Designing a minibinder against uracil-DNA glycosylase

How can one small protein satisfy greasy side chains, charged groups and exposed backbone at once? This site on uracil-DNA glycosylase, a DNA repair enzyme, presents all three across helices, strands and loops. Every structure and binding effect described here is predicted by computation, not measured.

Target sequence: MGDVKVVILGQDPYHGPGQAHGLAFSVRPGIATPPSLLNMYKELENTIPGFTRPNHGYLESWARQGVLLLNTVLTVRAGQAHSHASLGWETFTDKVISLINQHREGVVFLLWGSHAQKKGAIIDKQRHHVLKAPHPSPEKALSAHRGFFGCNHFVLANQWLEQRGETPIDWMPVLPAESE

Starting binder, 93 residues: SSEFRIQLLIAFKELLQEILYEMLEEFKDNPEAVEVIRELIDALRNGSSAKEIIKKIKKIPKFFKKNKKSDEDEDFYEAIPSPLFLLEFFFGQ

In silico complex, binder last:
Amino acid sequence: MGDVKVVILGQDPYHGPGQAHGLAFSVRPGIATPPSLLNMYKELENTIPGFTRPNHGYLESWARQGVLLLNTVLTVRAGQAHSHASLGWETFTDKVISLINQHREGVVFLLWGSHAQKKGAIIDKQRHHVLKAPHPSPEKALSAHRGFFGCNHFVLANQWLEQRGETPIDWMPVLPAESE
Amino acid sequence: SSEFRIQLLIAFKELLQEILYEMLEEFKDNPEAVEVIRELIDALRNGSSAKEIIKKIKKIPKFFKKNKKSDEDEDFYEAIPSPLFLLEFFFGQ
Repeated sequence: MGDVKVVILGQDPYHGPGQAHGLAFSVRPGIATPPSLLNMYKELENTIPGFTRPNHGYLESWARQGVLLLNTVLTVRAGQAHSHASLGWETFTDKVISLINQHREGVVFLLWGSHAQKKGAIIDKQRHHVLKAPHPSPEKALSAHRGFFGCNHFVLANQWLEQRGETPIDWMPVLPAESE
Repeated sequence: SSEFRIQLLIAFKELLQEILYEMLEEFKDNPEAVEVIRELIDALRNGSSAKEIIKKIKKIPKFFKKNKKSDEDEDFYEAIPSPLFLLEFFFGQ
């Protein structure tokens, strides 16, 4: 349960009422899938054979497989950005990344967007597999420069895990059994 | 168990105290909320285990839902779900 295999780091601090549940990019069952997660699903559809877009954005099943979905900024109260708690969160998440970097080995880091990439600069690329891409938000995913689409990060993460003899991630998000 | 887990728990306790002190200011007009928040702060300072902390934090949303005064009280606290998930990710069973 504490065995982290993949860290996805990206800024996703802004949710409407009832959306947040503590996982970056993820929303509670019954909430409409946010645009950034829809773009992640498009990349998955294009790169993972058999992946079909789910009708929900609940990513707990990724977390149970060792995917740490970490916001670079603390999710704020509805309608407010930059609360005082968000300042402490940035320091804390730097510490989390530093501890993983120092005490773990062979972790895949997916760094989406410039803020996440600056935050991940301390990661030892000889100890860990670091993959960088633009953020999956609609504004960044379609940029002419280097869009999120085509980054292939979900496939590359699994290739790395398999090369290390680890179980790959089943990227198909599933709801908890009692929710079905 | 490992130096990683020890240092991570210390960092969690420090973050949670910062969040809880901010919550005290926001809920200062609700004596029952203040008492609940202060009890959790005391637990953090008195060396409670990660499991004990998780158990106490899970009760916060239920308490505030029953004593809700505004929509912010119901939807407020992205500050709680994110660190609670990380505690459960690293220390939960």

The binder meets the target mainly through its first and fourth helices. Each mutant is made from the incumbent, the best design so far, and compared with it. All changes are in the binder.

1. What does A11G+I19V+D75E+E78R do? In the binder's first helix, Ala11 rests on target Phe92 and Ile19 grazes target Ala85; in its fourth, Asp75 and Glu78 skim target loops. The calculation strongly disfavors this mutant. No reliable binding arrangement emerges, so contacts cannot explain the loss, though glycine may destabilize the helix.

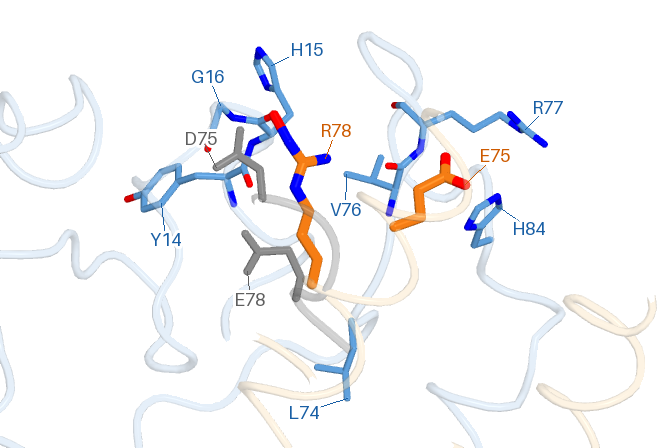
E78R and D75E near target Tyr14, Arg77 and His84, with old side chains gray, new ones orange and target residues blue. These views use one predicted model apiece and draw its polar contacts as dashes; the discussion ignores those that don't recur across predictions.

2. How does A11K+E78Q fare? Binder Ala11 lies against target Phe92, while Glu78 only brushes target Ala20. Binding is predicted to weaken greatly, and again the binder cannot be placed with confidence. A charged lysine may sit poorly beside the aromatic ring, but neither change is tested alone.

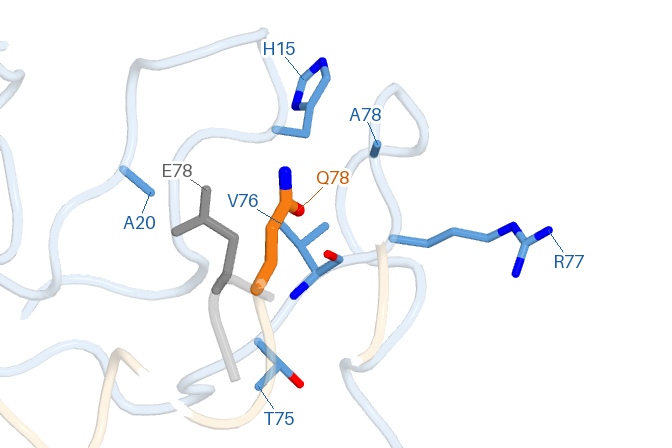
E78Q near target His15, Ala20 and Thr75.

3. What comes of F12M+E18S+E78W? Binder Phe12 contacts target Phe92, and Glu18 and Glu78 lightly touch target Gly88 and Ala20, respectively. The set is predicted to be harmless, and the incumbent stays. Met12 keeps the Phe92 contact, suggesting that a ring is unnecessary there. Ser18 makes only glancing contacts, and Trp78 finds no steady partner.

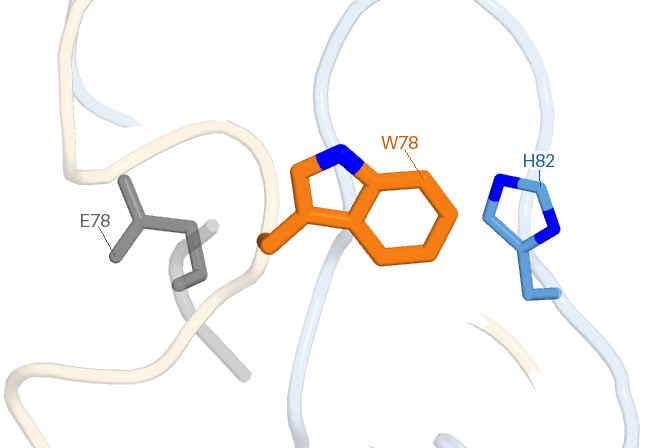
E78W near target His82, with the old binder laid onto the new pose.

4. What about F12I+F85H? Binder Phe12 meets target Phe92, while Phe85, in the fourth helix, covers target Gly22, Leu23 and Ala63. The modelled interaction gets stronger, and this mutant becomes the incumbent. Ile12 retains Phe92, His85 retains Leu23, and binder Glu78 gains a hydrogen bond to the target's Gly18 backbone. A more polar ring may suit this loop edge, though either change could be responsible.

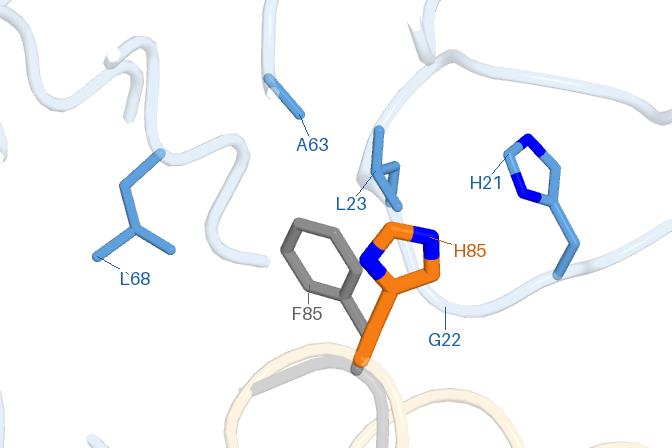
F85H among target His21, Gly22, Leu23 and Ala63.

5. Does S1Y+E74H matter? The binder's terminal Ser1 grazes target His103, and Glu74, in the fourth helix, leans on target Pro17. Predicted affinity is about the same, so neither change is kept. Tyr1 has no lasting contact, His74 brushes target Arg77, and the bond to target Gly18 disappears. These peripheral contacts seem to count for little.

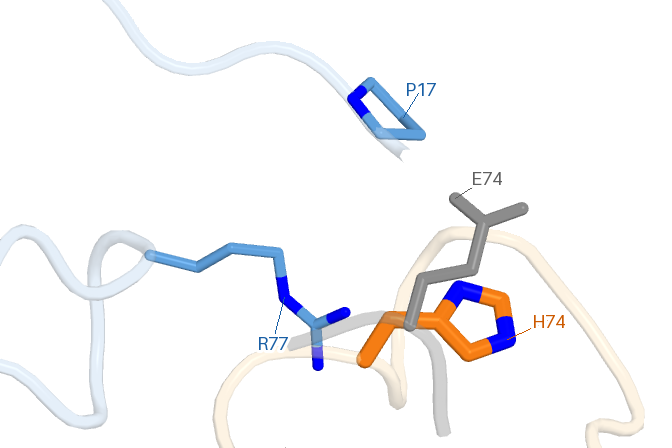
E74H near target Pro17 and Arg77.

6. Where does L8I+Y77R+E78V lead? Binder Leu8 touches target Leu99, Tyr77 has no steady partner, and Glu78 bonds to the target's Gly18 backbone. The calculation finds little difference, leaving the incumbent in place. Ile8 preserves the Leu99 contact, binder Arg77 stays free, and Val78 meets target Ala20. A new hydrogen bond from binder His85 to the target's His21 backbone may offset losses elsewhere.

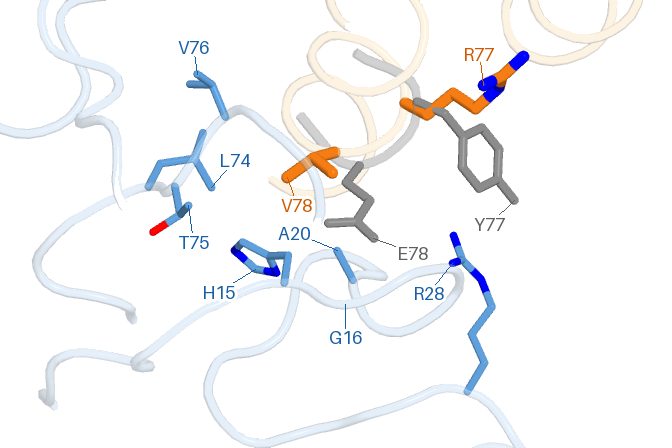
E78V and Y77R near target His15, Ala20 and Thr75.

7. What follows from E3Q+L8I+F76Y+F89L? Binder Glu3 and Leu8 contact target His103 and Leu99, and Phe76 grazes target Val76. Binder Phe89, late in the fourth helix, nestles among target Val4, Ala63, Gly66, Val67 and Leu68. The mutant is expected to reduce affinity. Ile8 and Tyr76 add contact and Gln3 loosens, while Leu89 holds only Leu68. Leucine probably cannot fill the space the flat ring occupies.

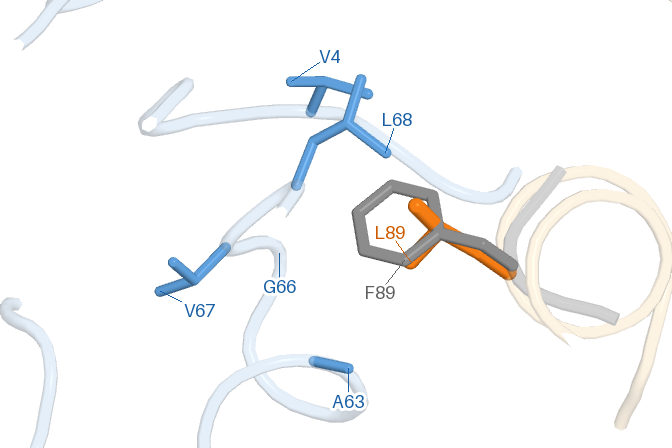
F89L beside target Val4, Ala63, Gly66, Val67 and Leu68.

8. How does the target receive Q7E+L15Q+E18I+S82Q? Binder Gln7 lies on target Leu99, Leu15 on target Trp89 and Phe92, and Ser82 on that same tryptophan; Glu18 skims target Gly88. The mutant is favored by the calculation and becomes the incumbent. Glu7 adds a hydrogen bond to target His103. Gln15 keeps both aromatic contacts and bonds to the backbone of target Leu87, which Ile18 now touches, while Gln82 extends to target Gly22. Adding polar bonds without surrendering packing plausibly helps, but the credit cannot be divided.

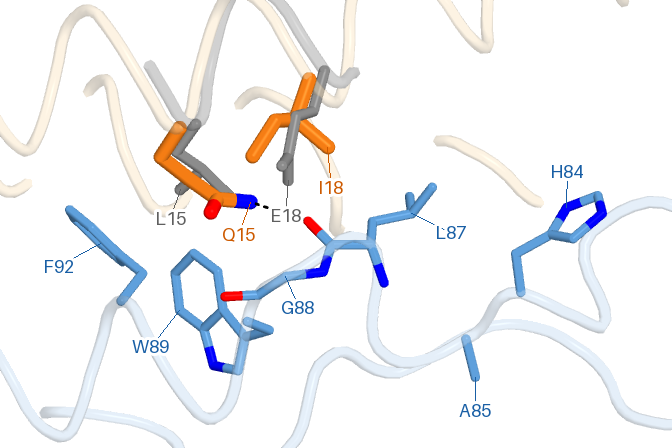
L15Q and E18I near target Leu87, Trp89 and Phe92.

9. What happens with E72P+D75E+F89L? Binder Glu72, in a loop, forms a salt bridge with target Arg77 and a hydrogen bond with target Gln80. Asp75 touches the same arginine, and Phe89 occupies the patch around target Leu68. The modelled interaction gets weaker. Pro72 loses both bonds, though Glu75 takes over the salt bridge. Leu89 only skims its patch and binder Phe90 loses Leu68, so poorer nonpolar packing is a likely contributor.

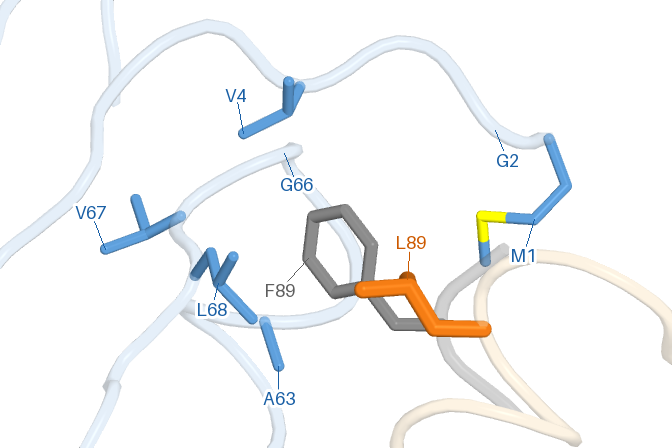
F89L near target Met1, Gly2, Ala63 and Leu68.

10. What is the effect of F4L+A11Y+Q15M+F76Q? Binder Phe4 covers target Leu99, Ile100 and His103, and Ala11 meets target Phe92. Gln15 bonds to the target's Leu87 backbone, while Phe76 has no steady contact. The combination is predicted to be neutral and is not kept. Leu4 preserves the ring's contacts, Tyr11 spreads to target Lys95 and Leu99, and Gln76 reaches target Arg77. Met15 trades the hydrogen bond for wider packing. Position 11 evidently has room, so size alone is unlikely to explain the lysine mutant.

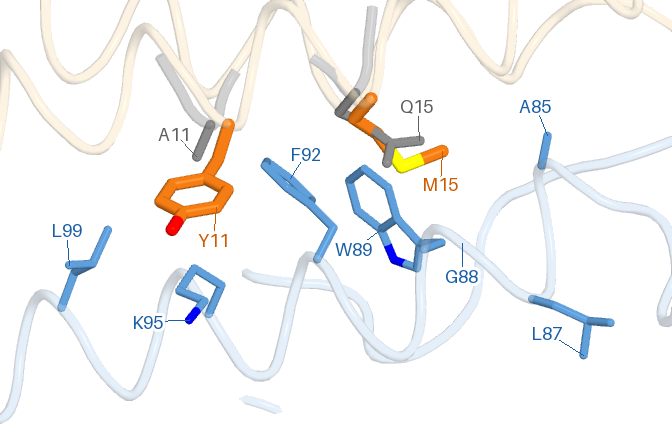
Q15M and A11Y near target Trp89, Phe92, Lys95 and Leu99.

11. What does F4V+F90I bring? Binder Phe4 sits on target Leu99, Ile100 and His103, and Phe90 on target Val4 and Leu68. Predicted binding weakens sharply. The binder shifts, Val4 on its first helix misses target Ile100, and Ile90 merely brushes target Met1. Since leucine is tolerated at position 4, these beta-branched replacements may lack the necessary reach, although their effects cannot be separated.

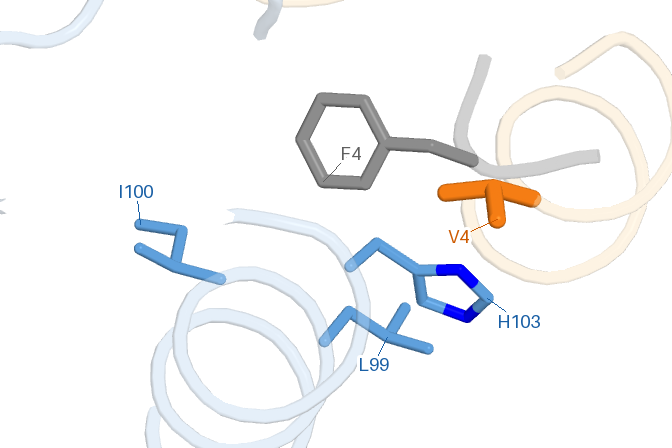
F4V beside target Leu99, Ile100 and His103.

12. And I19K+E72G? Binder Ile19 just reaches target Leu87, while Glu72 bonds to target Arg77 and Gln80. This pair is expected to reduce affinity greatly. Gly72 loses both bonds, and Lys19 only grazes target Leu74. Binder Gln15 and Ile18 also lose their hold on Leu87, suggesting that the disturbance spreads along the first helix.

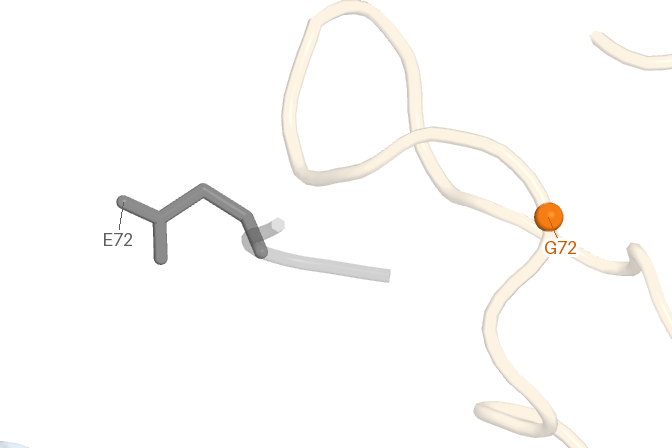
E72G, with the old binder laid onto the new pose and no target residue close enough to draw.

13. How does E74D+Y77R+P83L compare? In the binder's fourth helix, Glu74, Tyr77 and Pro83 touch target Pro17, Ala20 and Trp89, respectively. The mutant is predicted to strengthen binding and becomes the incumbent. Asp74 meets target Arg77, whereas the binder's own Arg77 has no steady partner. Leu83 spans target Trp89 and Phe92. Better coverage of these rings and removal of a proline from the helix are plausible causes, though no change is isolated.

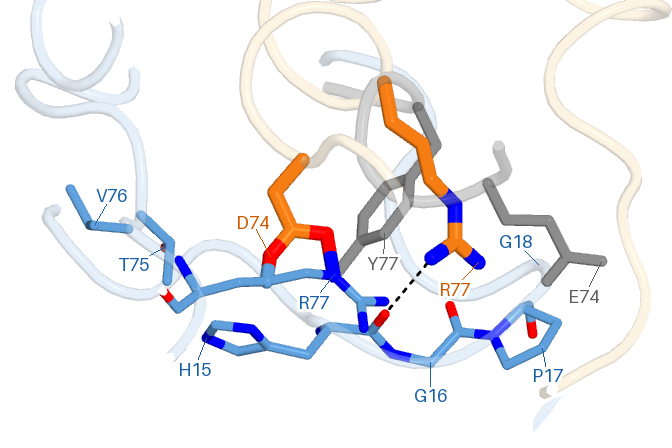
Y77R and E74D near target Pro17, Val76 and Arg77.

14. Does R5D+E26Q+E78L alter anything? Binder Arg5 and Glu26 make no lasting target contact; Glu78 now touches target Pro13 and hydrogen-bonds to target Thr75. The changes are predicted to be harmless, and the incumbent remains. Asp5 and Gln26 stay unengaged, and Leu78 keeps only Pro13. The lost bonds may do little more than repay the cost of taking glutamate out of water.

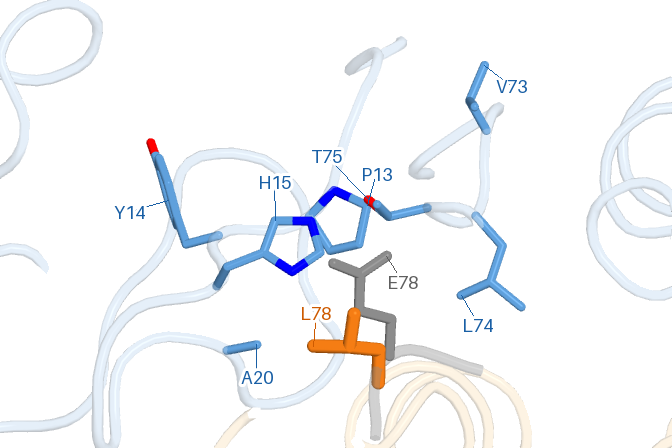
E78L near target Pro13, Leu74 and Thr75.

15. What results from F4M+E72K+F89L? Binder Phe4 contacts target Leu99, Ile100, His103 and Arg104, Glu72 now only brushes target Arg77, and Phe89 fills its usual patch. The calculation disfavors the mutant. Met4 preserves the ring's contacts, and Lys72 grazes target His84. Leu89 retains only target Leu68, which binder Phe90 again loses. The recurring pattern implicates F89L, although it never appears alone.

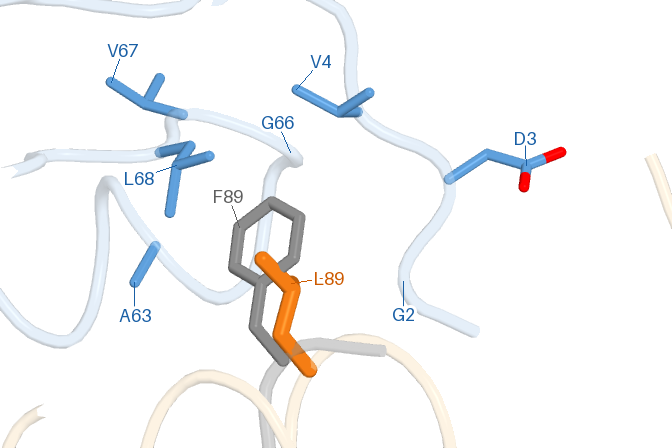
F89L near target Val4, Ala63, Val67 and Leu68.

16. What becomes of E22Y+R77M+F90A? Binder Glu22 hydrogen-bonds to target His84 and touches target Leu87, the binder's Arg77 is unengaged, and Phe90 rests on target Val4 and Leu68. The set is predicted to be harmful. Tyr22 keeps Leu87 but loses the bond, Met77 finds no partner, and Ala90 only skims target Met1. Either the missing bond or the missing ring could explain the decline.

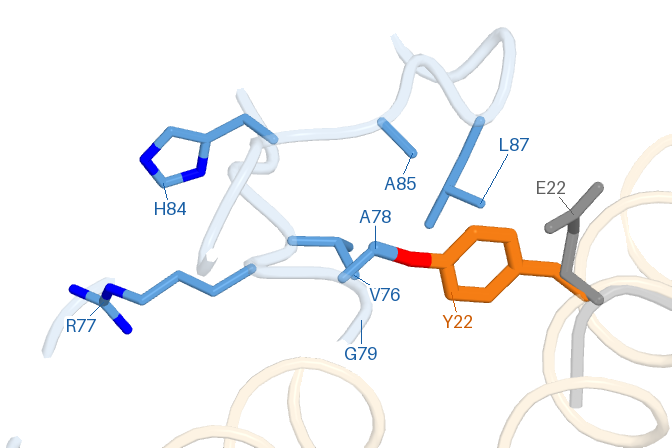
E22Y near target His84, Ala85 and Leu87.

The best design is mutant 13, which carries Q7E+F12I+L15Q+E18I+E74D+Y77R+S82Q+P83L+F85H and is predicted to bind far more strongly than the starting binder.

Final sequence: SSEFRIELLIAIKEQLQIILYEMLEEFKDNPEAVEVIRELIDALRNGSSAKEIIKKIKKIPKFFKKNKKSDEDDDFREAIPQLLHLLEFFFGQ

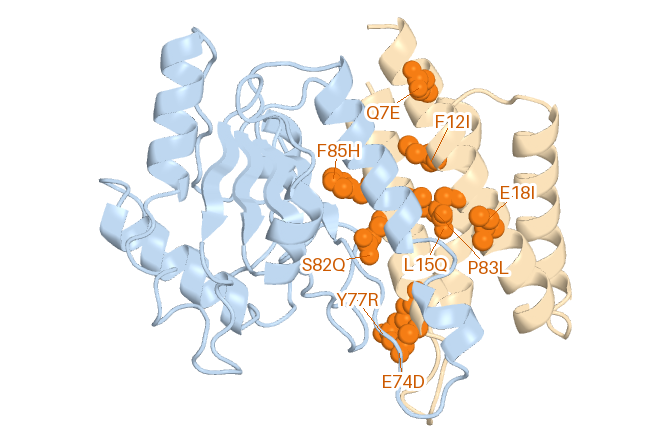
The final complex, with the target pale blue, the binder pale orange and side chains that differ from the start as orange spheres.

What does this target want from a binder? The predictions favor broad nonpolar coverage edged with hydrogen bonds. Binder Phe89 and Phe90 cover the patch around target Val4 and Leu68, and every mutant replacing either ring is disfavored. Binder position 4 appears to need a hydrophobic side chain that reaches target Leu99 and Ile100, as phenylalanine or leucine does, with Leu8 alongside. Binder Ile12, Leu83 and Leu86 supply aliphatic packing against target Phe92.

Around this core, the favored designs use binder Glu7 to bond to target His103, Gln15 to bond to the target's Leu87 backbone, and Glu22 to bond to target His84. Binder Ile18 and Ile19 rest on that leucine, Gln82 meets target Trp89, and His85 lies along target Leu23. Binder positions 1, 5, 26, 77 and 78 appear more forgiving.

The predictions argue against shrinking the rings at binder positions 89 and 90, and suggest caution with valine at 4, glycine or lysine at 11, and replacements for Ile19 or Glu72. Because every mutant combines changes, each single-position preference remains an inference.